# Mutational analysis of a minibinder against ribonuclease VapC

The target was ribonuclease VapC from Actinomycetota.

Target sequence: MGGHEARTTGHARRSRDVTLDRALLDTAVFVYAVGADHPYRDPCRALLDPDALDAYGGEASVQAIQELLHQRTRRTSDRRAAADTALAMAELCPLHDLTTADLRRGLRLFQQHASLNGRDALHAATALNRGIPTIISPDPDLDHIDGLQRVDPIAAARMLHEP

Starting binder sequence: MSKKKSKKEIREERLIELIREQAKERANEDPERSEALLYLFDLYDEIKASGESLSEFFAVLLGLLFGASKEDFEEYEELKKKYKKR

Here is the predicted structure of the unmutated complex.
């Protein structure tokens, strides 16, 4: 009764077989990493460690950095600190431009998925247009997009620490 | 001549240089944090030359960058002591 598939002693093949291989980081990963204490803060900080980013293939878009700048500006009311943070985050991993093709695909995704907001639609389109199979995001609204798998930041960080 | 730096190393060096300039620009506003960040640049080259992992260095760097709590400064002081034998 299927005992072979699931329970060959826990760690047998799960971590290695389901390793992250190229993942787009949602804006939320950056926001939680620079934010106040929160269950997502330390997992997101771990995901932004440069060695970790290189190992799992973490990437981001200029859109995520712009959204981070906006959030930090509103949160701190300190334009220079917000820009300093965004500039530093932009150097952590490969950074993709936002193109007209990304916009067009994102608008179609927005039309197709009633719960998907416009910003998330553009993130999904950015990943899809570049063949990135995974988006790391706490938002389950990204769960049902063909060709894209969402991984929660806590789950993703746990994959980094598997022996 | 032929420097075979990985893309990861290039990004790391850009990050370090960016934070150096930011720390200099904010030295009057936050001198303790700026001094710590600037000292970390001396450590980066030393740790890299020693062949040791940069993981602890980047954990300290990101902690100082993101909010610089008392705990973050304590971790900085421990890292500093580790390499202070010079």
């Amino acid at each position: 009764m299927g005992g072979h598939e699931a329970r060959t002693t826990g760690h047998a093949r799960r971590s290695r077989d389901v390793t992250l291989d190229r993942a787009l980081l949602d804006t939320a990963v950056f926001v939680y990493a620079v934010g106040a204490d929160h269950p997502y803060r330390d997992p997101c900080r771990a995901l932004l460690d440069p060695d970790a980013l290189d190992a799992y293939g973490g990437e981001a878009s200029v859109q995520a950095i712009q959204e981070l700048l906006h959030q930090r500006t509103r949160r701190t009311s300190d334009r220079r600190a917000a820009a300093d943070t965004a500039l530093a985050m932009a150097e952590l991993c490969p950074l993709h431009d936002l193109t007209t093709a990304d916009l067009r695909r994102g608008l179609r995704l927005f039309q197709q998925h009633a719960s998907l907001n416009g910003r998330d639609a553009l993130h999904a389109a950015t990943a899809l247009n570049r063949g990135i199979p995974t988006i790391i995001s706490p938002d389950p609204d990204l769960d049902h997009i063909d060709g894209l798998q969402r991984v929660d930041p806590i789950a993703a960080a746990r994959m980094l620490h598997e022996p | 001549m032929s420097k075979k730096k990985s893309k990861k190393e290039i990004r790391e060096e850009r990050l370090i240089e960016l934070i150096r300039e930011q720390a200099k620009e904010r030295a009057n506003e936050d001198p303790e944090r700026s001094e710590a960040l600037l000292y970390l640049f001396d450590l980066y080259d030393e740790i890299k030359a020693s062949g040791e992992s940069l993981s602890e260095f980047f954990a300290v760097l990101l902690g100082l960058l993101f909010g610089a709590s008392k705990e973050d400064f304590e971790e900085y002081e421990e890292l500093k002591k580790k390499y202070k034998k010079r």

All structures and binding outcomes described here were computed, not measured.

## Trial 1. R14Q+R26D

Variant R14Q+R26D showed a large loss in predicted affinity and was discarded. In binder helix 1, R14 had packed against target E91, and R26 had formed a salt bridge with target D84. The variant could not be placed reliably. Aspartate facing D84 may have been repelled, although the mutations were not separated.

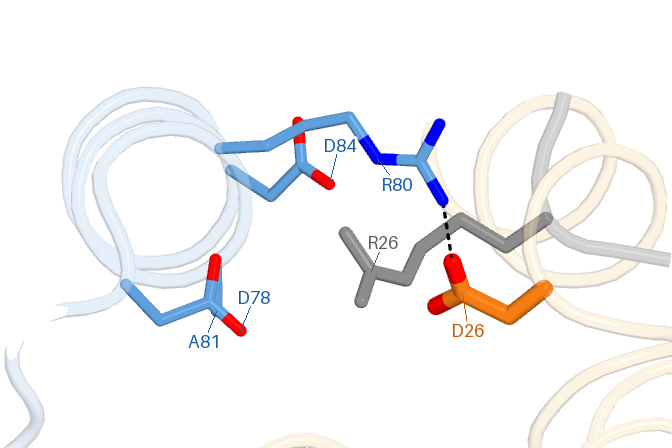
R26D near target D78, R80, A81 and D84, with the old side chain gray, the new one orange and target residues blue. Dashes in these pictures mark polar contacts in a single prediction; the description keeps to bonds found in a majority of the models.

## Trial 2. R11K+F58R

As for R11K+F58R, the binder was predicted to bind far worse, and the parent was kept. R11 in helix 1 had rested on target C93 and P94, and F58 in helix 3 on target P50. No dependable complex emerged. Either the shorter lysine or a charge in place of the aromatic ring could have disrupted packing.

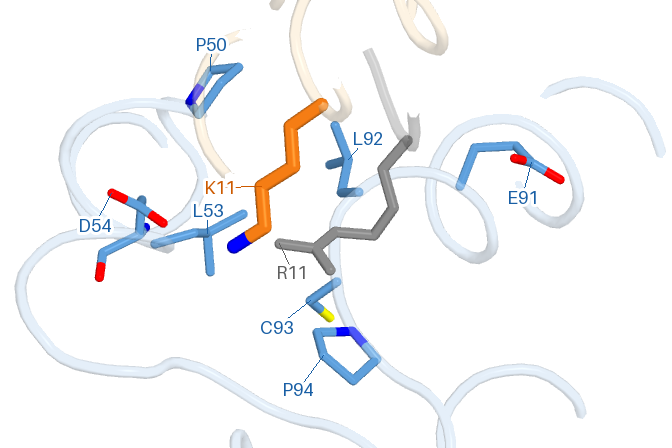
R11K near target P50, D54, C93 and P94.

## Trial 3. R14H+S55R

With R14H+S55R, the modelled hold on the target was essentially unchanged, so the parent stayed. H14 only grazed target E91, and R55 in helix 3 remained as marginal a contact as serine had been. Binder R26 also lost its salt bridge to target D84. Neither that bridge nor close packing at position 14 appeared indispensable.

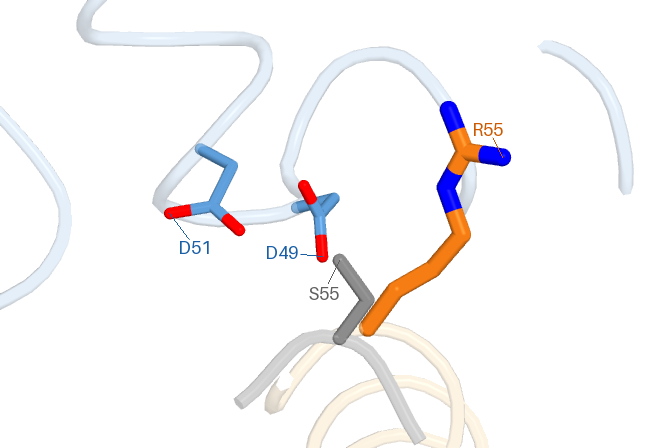
S55R near target D49 and D51.

## Trial 4. E29Q

Our model suggested that E29Q had little effect on target recognition, and it was not adopted. The neutral amide gave up a salt bridge from helix 1 to target R80, while binder R26 ceased to crowd that same arginine. The lost attraction and relieved repulsion may have cancelled.

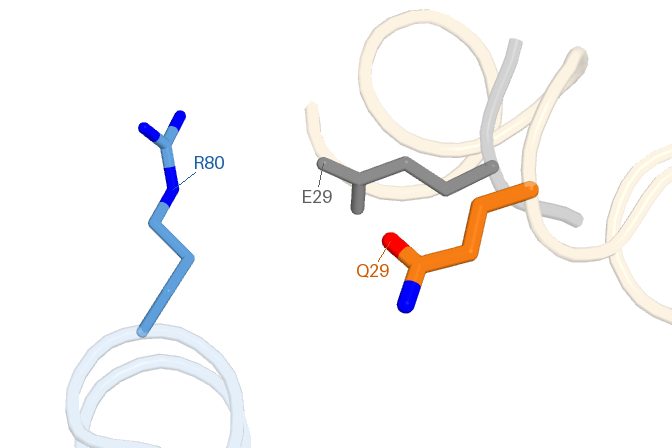
E29Q near target R80.

## Trial 5. L18W

Variant L18W lost predicted affinity and was rejected. L18 in helix 1 had packed against target L87 and A88, whereas the tryptophan variant had no well-defined binding mode. The indole was plausibly too bulky for this spot on the target helix.

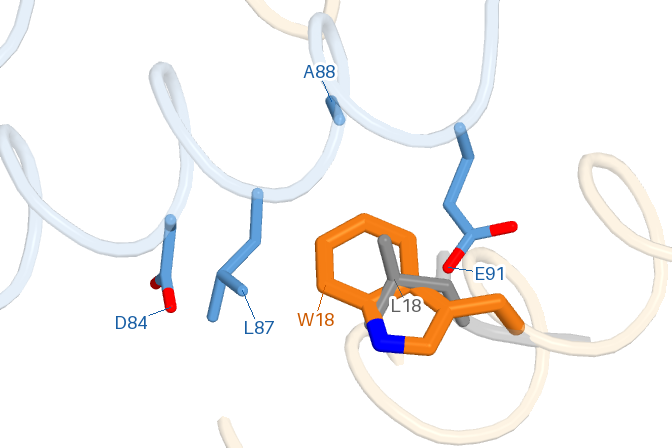
L18W near target D84, L87, A88 and E91.

## Trial 6. L15K+F66D

As for L15K+F66D, predicted binding was much weaker, and the parent was retained. L15 in helix 1 had covered target A88, and F66 in helix 3 had met target V34 and M89. The variant's placement was uncertain. Both mutations put charge against nonpolar surface, a likely penalty that could not be apportioned between them.

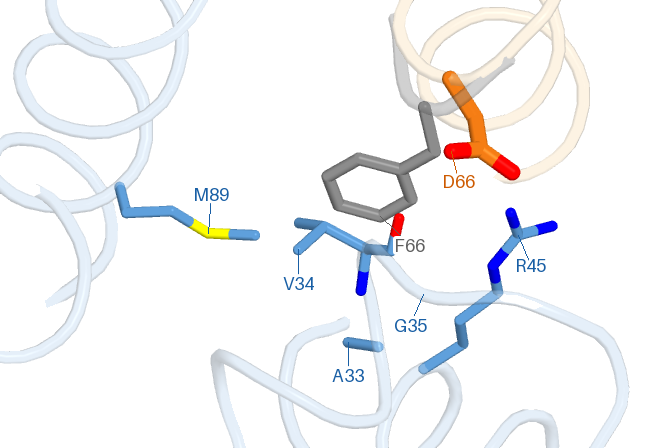
F66D, overlaid on the parent's pose, near target V34, R45 and M89.

## Trial 7. E12A+R14M

With E12A+R14M, the modelled hold loosened greatly, and neither mutation was kept. E12 in helix 1 had lain near the like-charged target D51, and R14 against target E91. No trustworthy arrangement was found. The contacts did not explain this, since alanine should have eased repulsion and histidine had been tolerated at position 14.

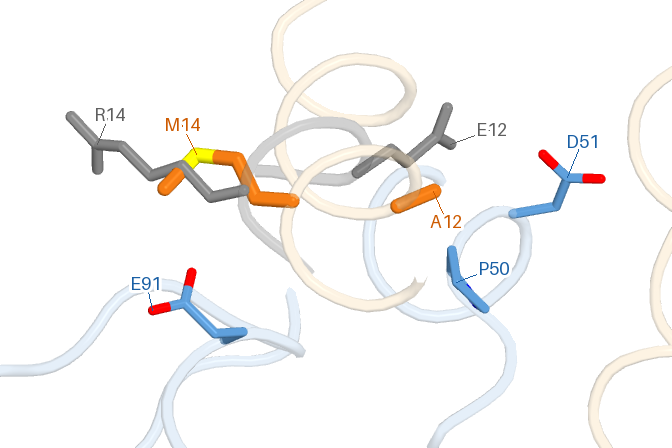
E12A+R14M near target P50, D51 and E91.

## Trial 8. F58L

Our model suggested that F58L hindered recognition, so the parent stood. Without the phenyl ring against target P50, the binder could not be positioned with confidence. Aromatic rings stack well on proline, and hydrophobicity alone seemed insufficient here.

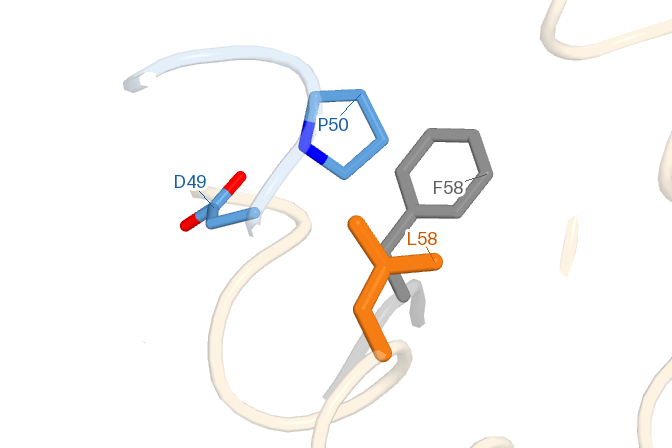
F58L near target D49 and P50.

## Trial 9. L65Y

Variant L65Y gained predicted affinity and became the parent. Leucine in helix 3 had scarcely reached target A88, but tyrosine packed against it. The larger ring probably filled space left by the small alanine, outweighing the packing lost between binder K8 and target D51 and between binder L18 and target A88.

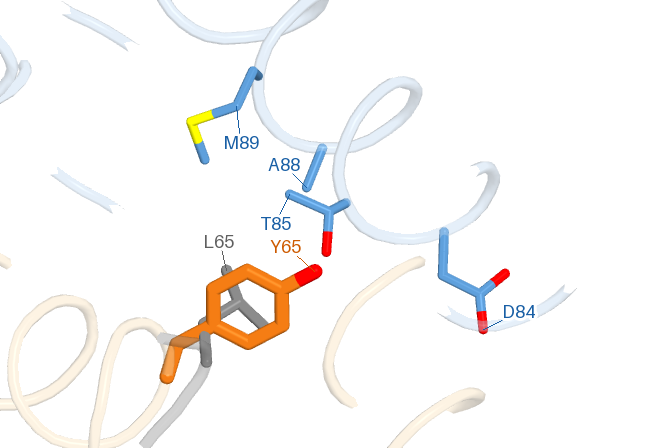
L65Y near target D84, T85, A88 and M89.

## Trial 10. L54S+S55T+G67D

As for L54S+S55T+G67D, the binder was predicted to bind far worse, and the L65Y parent remained. In helix 3, L54 had brushed target D51, S55 had hydrogen-bonded to it, and G67 had lightly contacted target R45. The variant lacked a credible pose. Disturbed packing or hydrogen bonding near D51 was one possible cause.

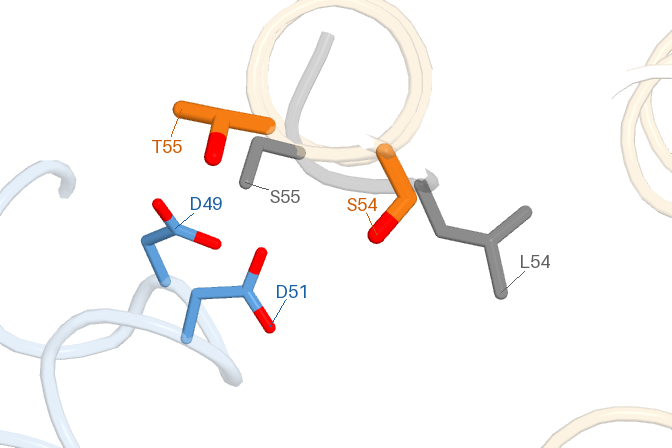
L54S+S55T, overlaid on the parent's pose, near target D49 and D51.

## Trial 11. E12V+G67D

With E12V+G67D, the modelled hold tightened, and both mutations were carried forward. V12 packed on target P50, replacing a glutamate that had sat near target D51. D67 formed salt bridges with target R41 and R45, which glycine could not do. Both changes suited their surroundings, although neither was tested alone. G67D was therefore unlikely to explain the preceding loss by itself.

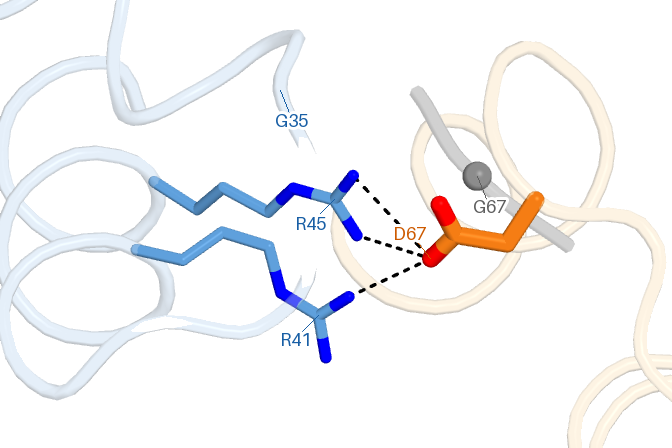
G67D near target G35, R41 and R45.

## Trial 12. L18E+Y65F+F66Y

Our model suggested that L18E+Y65F+F66Y hindered recognition, and the parent was kept. E18 still lay on target L87 and A88, and F65 on A88. Y66 retained target V34 and M89 but lost T85. Charge on a nonpolar patch, the hydroxyl removed at position 65 or that added at position 66 could each have contributed.

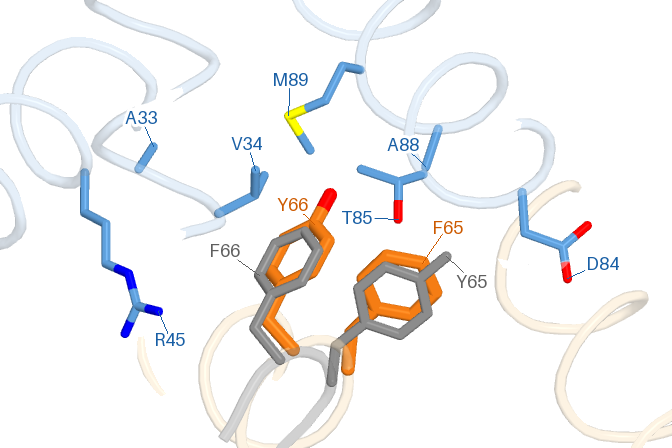
Y65F+F66Y near target V34, T85, A88 and M89.

## Trial 13. R11K+E25D

Variant R11K+E25D suffered a large loss in predicted affinity and was dropped. R11 had packed on target E91, C93 and P94, while E25 in helix 1 had paired with target R80. Shortening both side chains left the complex poorly defined. This second large loss involving R11K suggested a need for arginine's reach and flat guanidinium group, without isolating it.

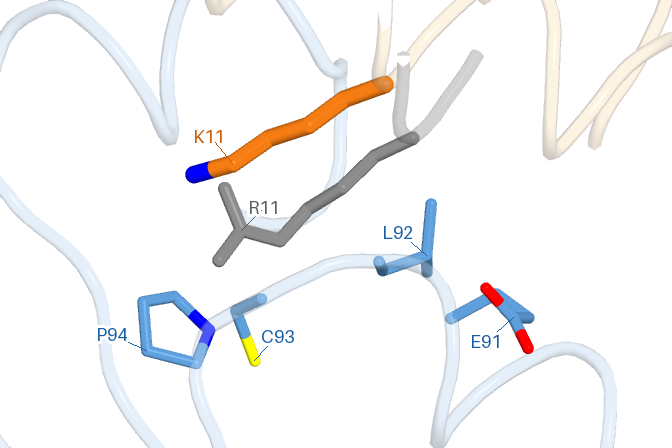
R11K near target E91, L92, C93 and P94.

## Trial 14. D30N+L62M

As for D30N+L62M, the binder was predicted to bind better, and this variant became the parent. Loop position 30 made no lasting target contact before or after. In helix 3, M62 kept leucine's packing on target R45 and also reached M89, while binder L15 gained target E91 and L92. The longer, flexible methionine offered the more direct explanation, though it was not tested separately.

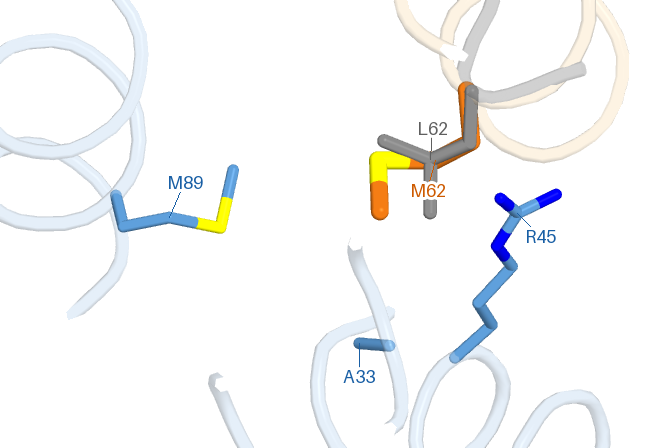
L62M near target A33, R45 and M89.

## Trial 15. L15M+R26Q+F66H

With L15M+R26Q+F66H, the modelled hold changed little, and the parent was retained. M15 preserved packing on target A88, E91 and L92. Q26 replaced the salt bridge to target D84 with a hydrogen bond, and H66 kept target V34 and M89 but not T85. Preserving the main contacts probably accounted for the tolerance.

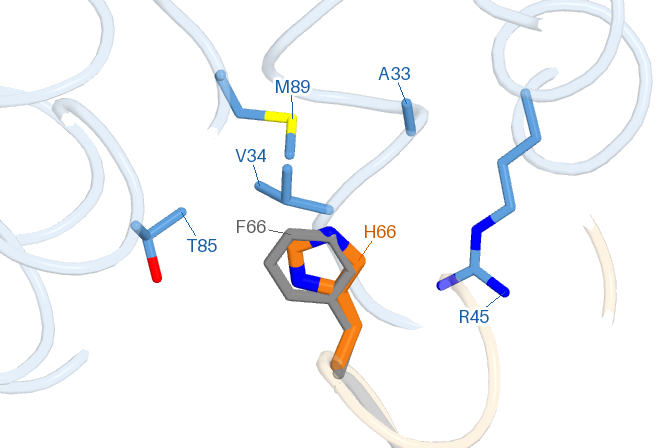
F66H near target V34, R45, T85 and M89.

## Trial 16. V12M+R14H

Our model suggested that V12M+R14H left recognition much as it was, so neither was adopted. M12 packed on target P50 as valine had, apparently gaining nothing from its length. H14 again made only slight contact with target E91.

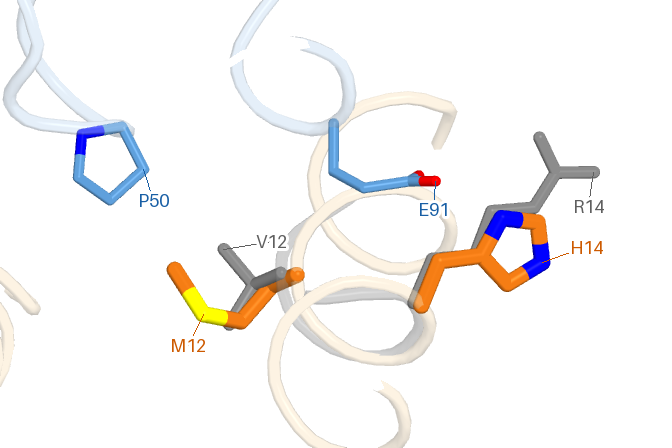
V12M+R14H near target P50 and E91.

## Trial 17. S6T+E25G+F41L

Variant S6T+E25G+F41L gained predicted affinity and was adopted. Loop position 6 and position 41 in helix 2 had no persistent target contact in either form, and position 25 remained at the fringe of target R80. Elsewhere, binder R26, M62 and F66 gained packing on target A81, L48 and R45, respectively, while hydrogen bonds to target D51 were lost. The mutated residues' contacts did not explain the gain, which may have been indirect.

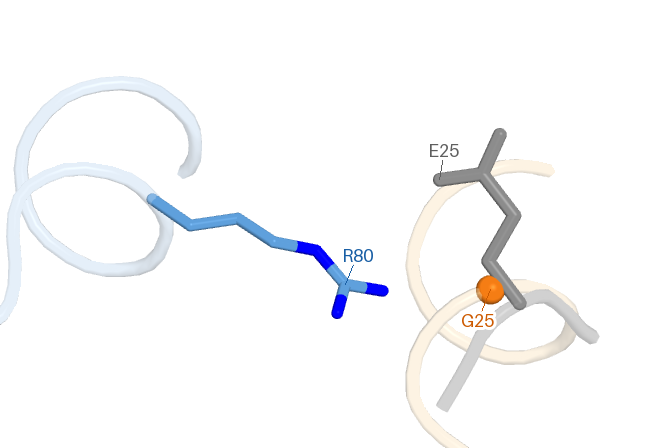
E25G near target R80.

## Final design and target preferences

The best design carried S6T+E12V+E25G+D30N+F41L+L62M+L65Y+G67D. It was predicted to bind far better than the starting binder, with a confidently modelled interface.

Final binder sequence: MSKKKTKKEIRVERLIELIREQAKGRANENPERSEALLYLLDLYDEIKASGESLSEFFAVLMGLYFDASKEDFEEYEELKKKYKKR

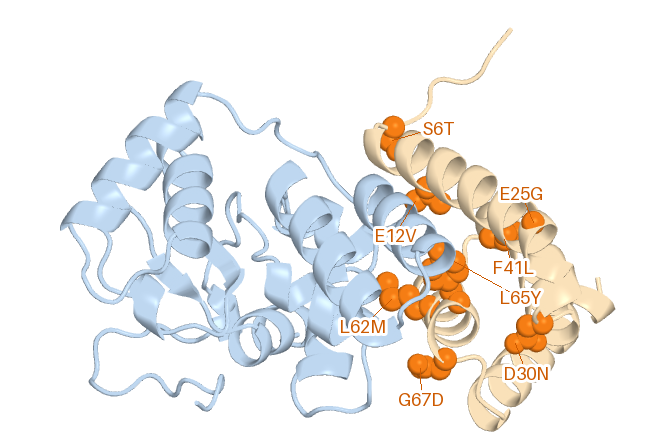
The final complex, with the target pale blue, the binder pale orange and side chains differing from the start as orange spheres.

The predictions favored close, largely nonpolar packing from binder helices 1 and 3. Target L87 and A88 suited leucine at binder position 18, leucine or methionine at 15, and tyrosine at 65, which also hydrogen-bonded to the target D84 backbone, as did binder Q22. Target P50 suited an aromatic ring at 58 and valine or methionine at 12. The surface around target V34, R45, L48 and M89 suited methionine at 62 and phenylalanine at 66, where histidine was also tolerated.

Around this packing, the favored designs matched charges: binder D67 with target R41 and R45, binder K8 with target D51, and binder R26 with target D78 and D84, although glutamine could serve at 26. Binder R11 appeared worth preserving against target C93 and P94.

The predictions disfavored tryptophan at binder position 18 and leucine at 58. On the weaker evidence of combined mutations, they also argued against charge at 15, 18, 58 or 66, aspartate at 26, lysine at 11, and changing L54 and S55 together.